User: Which surface of the target does the binder cover?

Reply: The target is an acylphosphatase from an unclassified Bdellovibrionales bacterium. The binder, a nanobody, covers its C-terminal tail and nearby strands and loops. All structures and effects here are computed, with no experimental confirmation.

User: These are the sequences, numbered sequentially rather than by an antibody scheme.

Target: MKTTQYLLVYGRVQGVGFRYFTRNSAIHLGVTGWVRNLHDGRVELVAHGLPEILIKFKELLRRGPASAKVSSIEVQVVVTEQSMKEFEIREDGEALCLKK

Starting binder and first baseline: QVQLVESGGGLVQAGGSLRLSCGASGTDLRSFSMGWYRQASGKQRELVASITSEGLLIYADSVKGRFTISRDNAKNTVYLQMNSLKPEDTAVYYCKAIRRRGFQTETYWGQGTQVTVSS

Modelled complex:
Amino acid sequence: MKTTQYLLVYGRVQGVGFRYFTRNSAIHLGVTGWVRNLHDGRVELVAHGLPEILIKFKELLRRGPASAKVSSIEVQVVVTEQSMKEFEIREDGEALCLKK
Amino acid sequence: QVQLVESGGGLVQAGGSLRLSCGASGTDLRSFSMGWYRQASGKQRELVASITSEGLLIYADSVKGRFTISRDNAKNTVYLQMNSLKPEDTAVYYCKAIRRRGFQTETYWGQGTQVTVSS
Repeated sequence: MKTTQYLLVYGRVQGVGFRYFTRNSAIHLGVTGWVRNLHDGRVELVAHGLPEILIKFKELLRRGPASAKVSSIEVQVVVTEQSMKEFEIREDGEALCLKK
Repeated sequence: QVQLVESGGGLVQAGGSLRLSCGASGTDLRSFSMGWYRQASGKQRELVASITSEGLLIYADSVKGRFTISRDNAKNTVYLQMNSLKPEDTAVYYCKAIRRRGFQTETYWGQGTQVTVSS
């Protein structure tokens, strides 16, 4: 069963090729979704795929491109109303408020 | 002034259904994340379901498969469809609207609607 995860990536993750690395990693693994920079310095993404594939995807993200330094990744299982057929880079934005 | 008003609560037998509505005035809900929270007597308020402005949804584990959150931006309204209700769903249900605006978080709560599920 495929699942959808919402991720917030903390660290030195903007201006270091992280979004490009994320999209390329997603395409390689067959993960669909999107990634964007947040105005507060974090990277925000949604990833859809098989649970075991998403584990591998998150391991790649924790490593990141050479110039990145990922300090932590928050993960939340979510549902989405729309089918995601590819993995895209979106415009910078404000963090979604899922809980609180 | 922004106001959120819940409606649709009431008394229902276990296994029954209710649909809660949260209507907003004084603002357009389109850019808000919307949530339903509940508070049973003597307990902390807990998230039941939320839907972001980008269409991401979260459900509490206790309501997955039974409850559905939706929004109708044209009517400036958020819904919670509650099916297969159980006595443990008895609570006051609150609507919440929240969004980030720059460095500030903008939050509004409704006053709540009572849901009582009898065995």

What is the net effect on binding of the candidate S33P+S53Y+I58P?

Reply: A predicted net loss, with no reliable pose. In the baseline, S33 in CDR1 hydrogen-bonds to the target's C97 backbone. In CDR2, S53 grazes target L96, and I58 rests on target Q76, V78 and L98. Proline lacks serine's hydroxyl and constrains the backbone, but no single edit can be blamed.

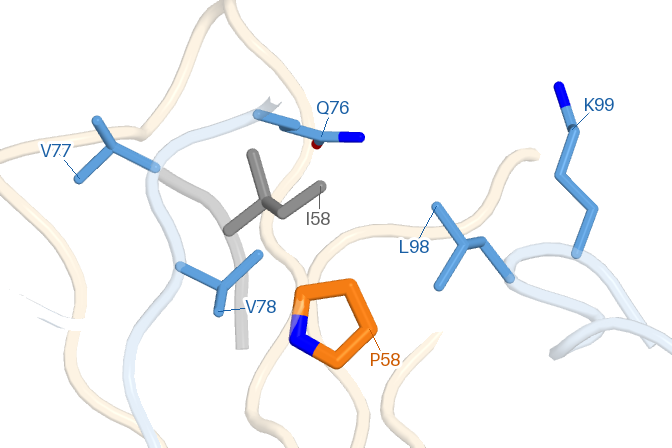
I58P near target Q76, V78 and L98, with the old side chain gray, the new one orange and target residues blue. Each close-up shows one of several predicted models, with close polar atoms joined by dashes; a bond that most other predictions lack is treated as absent in the text.

User: Does R100L lose or gain affinity?

Reply: It is predicted to lose a great deal, and no dependable pose emerges. R100 in CDR3 lies against target C97, close to the like-charged target R42. Leucine removes that repulsion, but may suit these polar surroundings poorly.

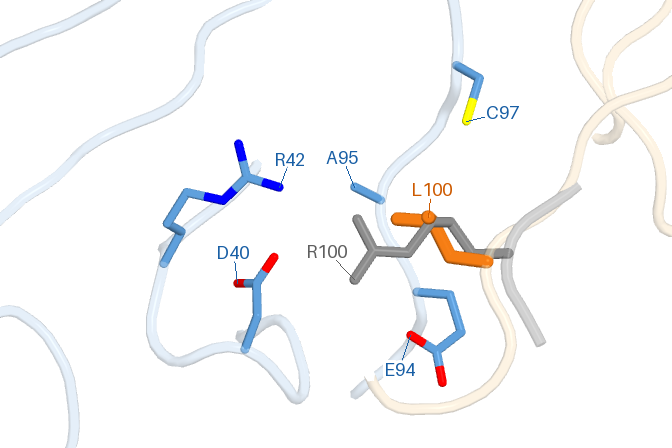
R100L beside target D40, R42 and C97.

User: Does I51R strengthen or weaken the complex?

Reply: Neither, in the model. I51 in CDR2 has no steady contact, while arginine forms a salt bridge with target E81. The cost of shedding water may offset that pairing. The baseline keeps I51.

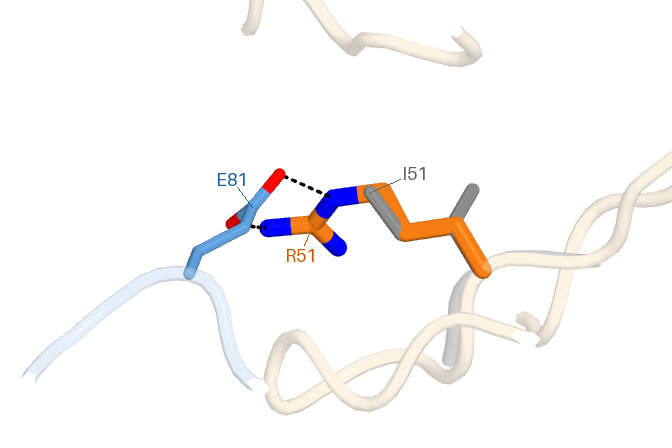
I51R beside target E81.

User: Tell me whether S53P+R100Y+G102D affects binding.

Reply: It seems to: predicted binding weakens sharply, leaving no trustworthy pose. The edits replace S53 by target L96, R100 on target C97, and CDR3's G102, which grazes target E94. Aspartate could repel that glutamate, though the effects cannot be separated.

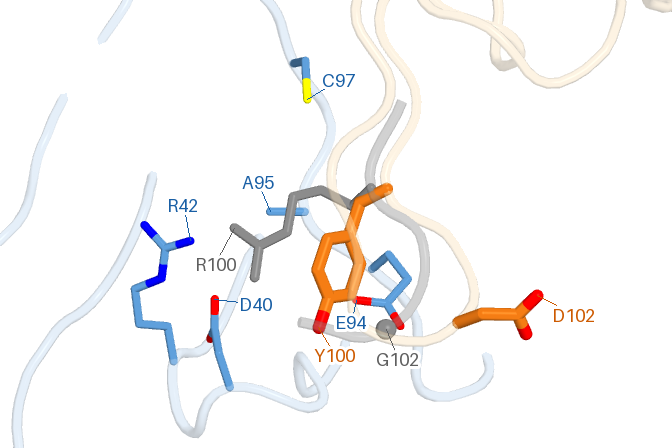
R100Y and G102D laid onto the earlier pose, near target D40, R42, E94 and C97.

User: What is the net effect of L57M?

Reply: A large predicted gain, making this candidate the baseline. Both side chains at this CDR2 position lean on target V79 and T80, and the backbone hydrogen bond to V79 persists. Methionine gives up leucine's contact with target E81. Its flexibility may allow a better fit, but the contacts don't explain the gain.

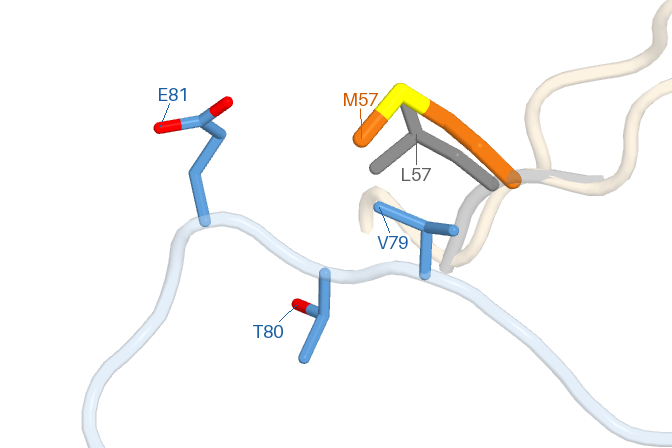
L57M beside target V79, T80 and E81.

User: Does I58F lose or gain affinity against that baseline?

Reply: It gains predicted affinity and is carried forward. Phenylalanine keeps isoleucine's contacts with target Q76, L98 and K99 but leaves V78. Meanwhile, binder E54 gains a salt bridge with target R36, and binder Y59 settles on target V79. The benefit may come from CDR2 seating better overall.

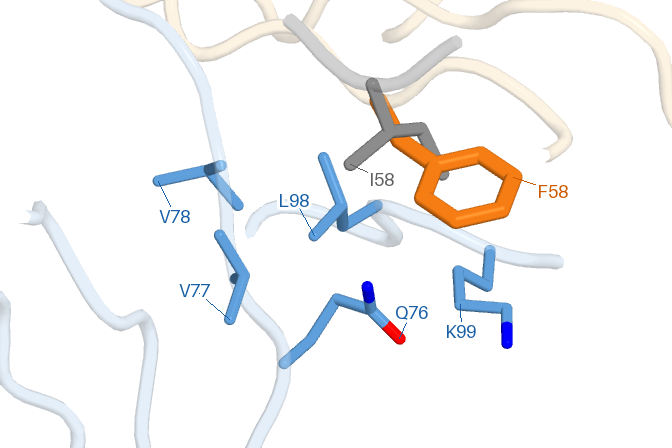
I58F among target Q76, V78, L98 and K99.

User: Does T52S strengthen or weaken the complex?

Reply: Neither, as modelled, so T52 stays. This CDR2 threonine touches target L96 and L98, while serine, a methyl group smaller, keeps only L96. Binder S50 and L56 pick up contacts with L98, which may compensate.

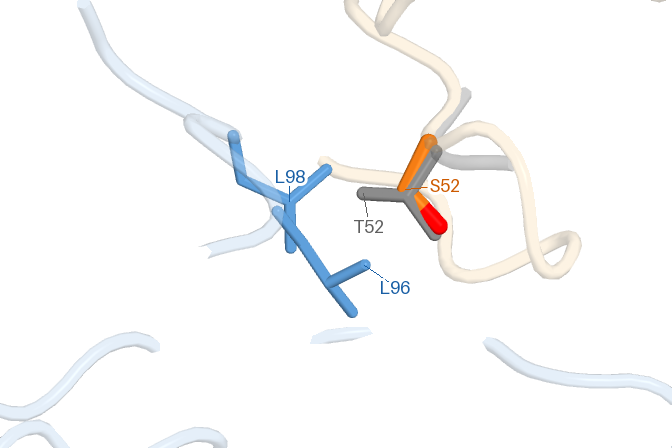
T52S beside target L96 and L98.

User: Tell me whether Y59F+R99D+R100S affects binding.

Reply: It appears to: predicted binding falls steeply. F59 still rests on target V79, but in CDR3, D99 loses arginine's light touch on target C97. R100, which in this baseline forms a salt bridge with target D40 and lies on target A95 and C97, becomes a serine that only skims the tail. Binder G102 also loses its backbone hydrogen bond to target E94. CDR3 seems to loosen, though no edit is isolated.

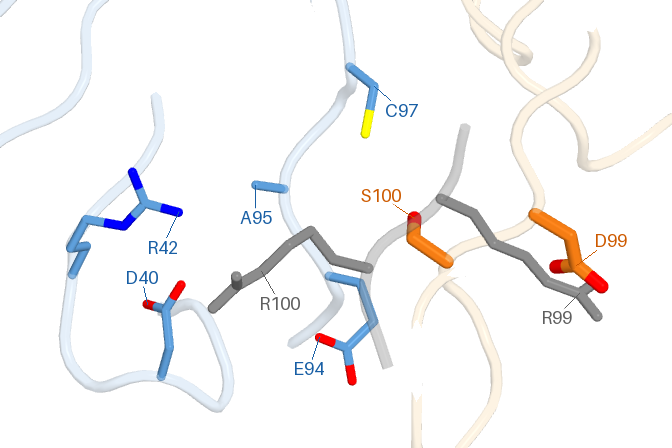
R100S and R99D near target D40, E94, A95 and C97.

User: What is the net effect of G55R?

Reply: No net effect is predicted, and the baseline stands. Glycine and arginine alike only brush target V79 and T80, so this CDR2 position seems to have room to spare.

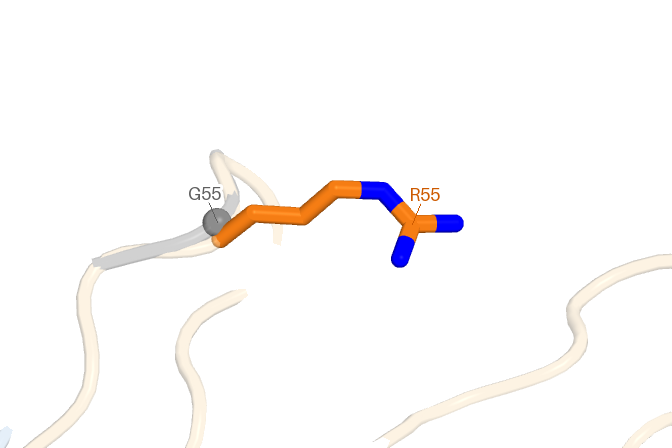
G55R, with no target residue close enough to be drawn.

User: Does G55R+R100Q+E106T lose or gain affinity?

Reply: It gains in the prediction, and all three edits enter the baseline. Q100 trades the salt bridge with target D40 for a hydrogen bond, giving up the packing on target A95 and C97 but ending the like-charge pairing with target R42. Binder R101 now touches target E94. R55 remains peripheral, and position 106 in CDR3 has no steady contact before or after. Relieved repulsion is plausible, but glutamine's share is not isolated.

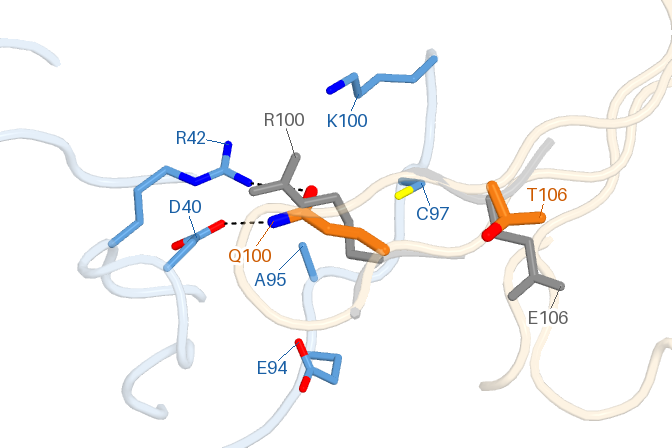
R100Q and E106T, with target D40, R42, E94 and C97.

User: Does T52Y strengthen or weaken the complex?

Reply: It weakens the modelled complex greatly, and no convincing pose remains. Threonine fits against target L96 and L98. Since serine is tolerated, tyrosine's ring is probably too bulky.

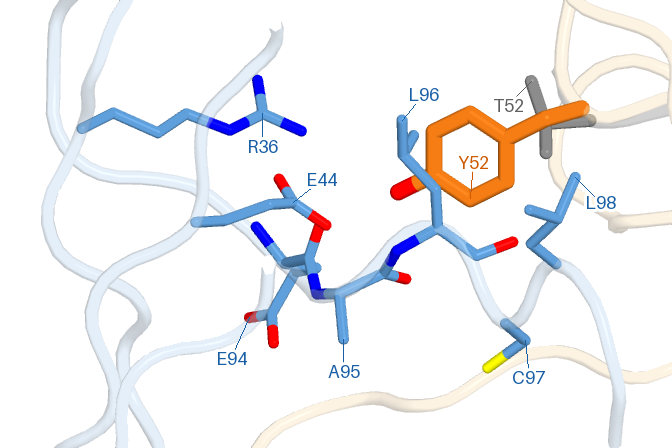
T52Y laid onto the earlier pose, near target R36, L96 and L98.

User: Tell me whether S33A+R55Q+Y59P affects binding.

Reply: It seems to: predicted binding is much weaker. S33 in this baseline hydrogen-bonds to the target's L96 backbone and touches C97, whereas alanine merely grazes target L98. Positions 55 and 59 keep their contacts. Binder S50 loses its bond to the target's L98 backbone, and framework Y37 shifts its bond from target K100 to K99. The tail appears to slip, perhaps through the missing hydroxyl or the proline.

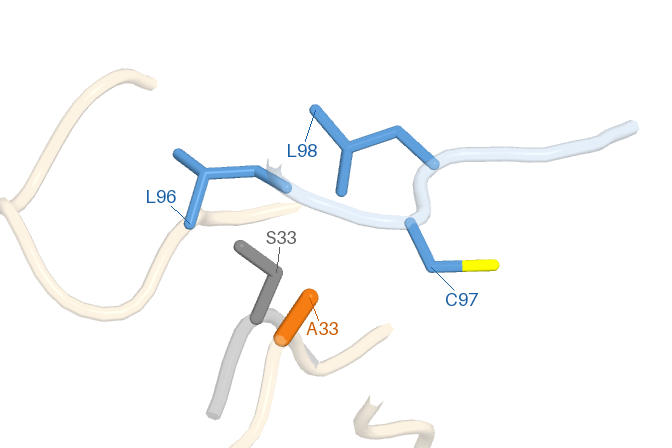
S33A beside target L96, C97 and L98.

User: What is the net effect of S33P+S50E+Q100L?

Reply: A large predicted loss. P33 and CDR2's E50 both rest on target L98, without the serines' hydrogen bonds to the tail backbone. L100 loses the bond to target D40 and only skims target A95. Binder Y37 also lets go of target K100, and binder E54 of target R36. Nonpolar contact seems a poor substitute for these bonds, though the blame cannot be divided.

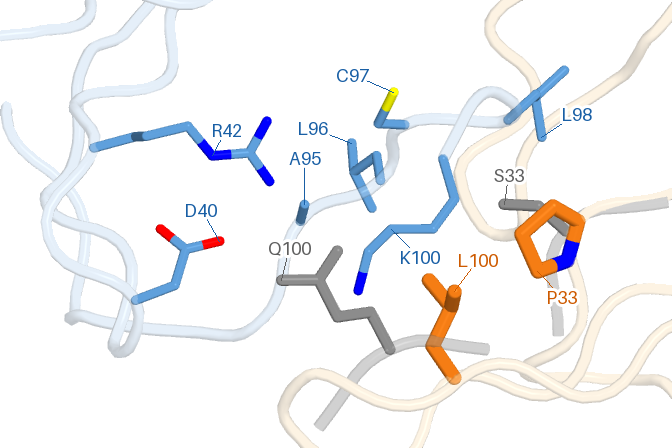
Q100L and S33P near target D40, A95, L96 and L98.

User: Does Q100V lose or gain affinity?

Reply: It loses predicted affinity. Valine touches target C97 but cannot hydrogen-bond to target D40. Binder R101 also leaves target E94, and binder F103 leaves D40. Together with the leucine result, this suggests the position needs a polar tip.

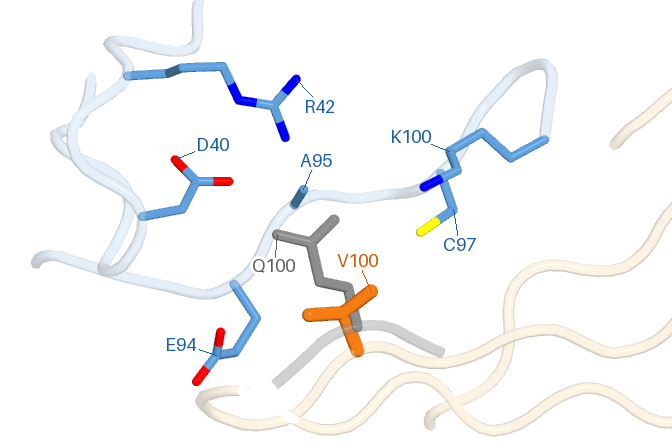
Q100V near target D40, E94 and C97.

User: Does L56G strengthen or weaken the complex?

Reply: It weakens it severely in the model, with no credible pose. L56 in CDR2 nestles against target Y6, V46 and L96. Glycine probably leaves that hydrophobic patch unfilled and makes the loop floppier.

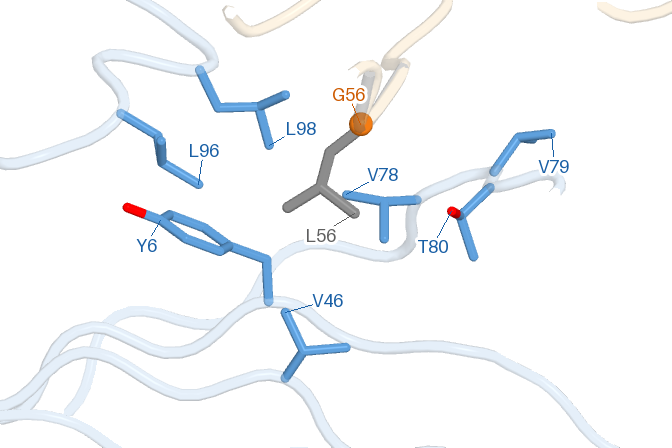
L56G laid onto the earlier pose, near target Y6, V46 and L96.

User: Tell me whether F58L affects binding.

Reply: It doesn't appear to in the prediction, so F58 stays. Leucine keeps target L98 and K99 but loses Q76, while binder L56 gains contact with target T80. An aromatic ring seems dispensable here.

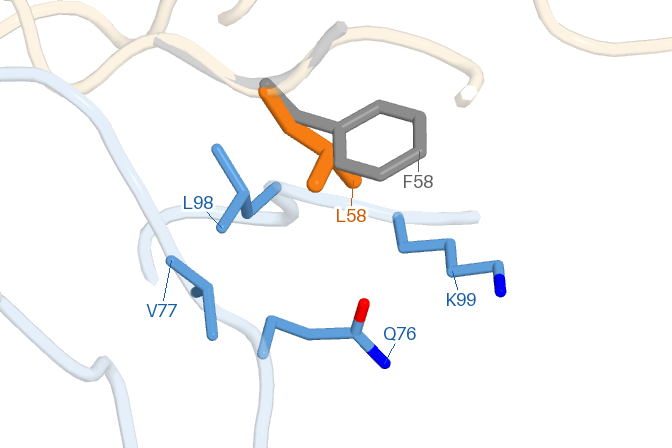
F58L among target Q76, L98 and K99.

User: Which design comes out best overall?

Reply: The one carrying G55R+L57M+I58F+R100Q+E106T, with a confidently modelled interface and far better predicted binding than the start.

Final binder: QVQLVESGGGLVQAGGSLRLSCGASGTDLRSFSMGWYRQASGKQRELVASITSERLMFYADSVKGRFTISRDNAKNTVYLQMNSLKPEDTAVYYCKAIRQRGFQTTTYWGQGTQVTVSS

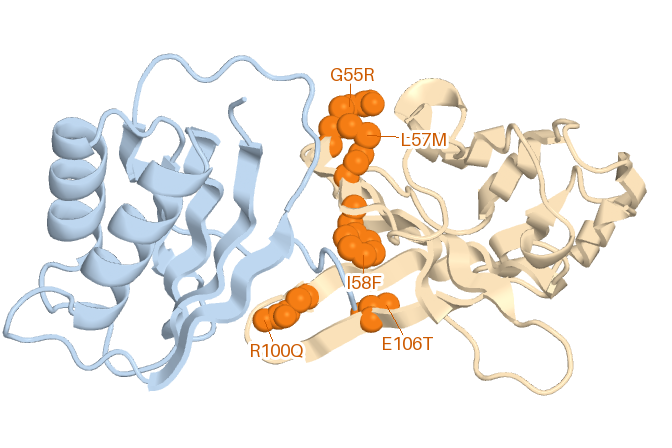
The final complex, with the target pale blue, the binder pale orange and side chains that differ from the start as orange spheres.

User: What does this target want from a binder?

Reply: The predictions favor holding the target's tail by its backbone, through hydrogen bonds from binder S33, Y37, S50 and K96. In CDR2, they favor a small side chain at 52, leucine at 56 on the hydrophobic patch, methionine at 57 against target V79, and phenylalanine or leucine at 58 over target L98. Binder E54 pairs with target R36 and R90, although no edit tests it. At binder position 100, they favor a long polar side chain that reaches target D40, such as glutamine.

They disfavor bulk at 52, glycine at 56 and nonpolar side chains at 100. Candidates that replace S33 or introduce proline also fare poorly, though always alongside other edits. Adding positive charge at 51 or 55 alone brings no predicted benefit.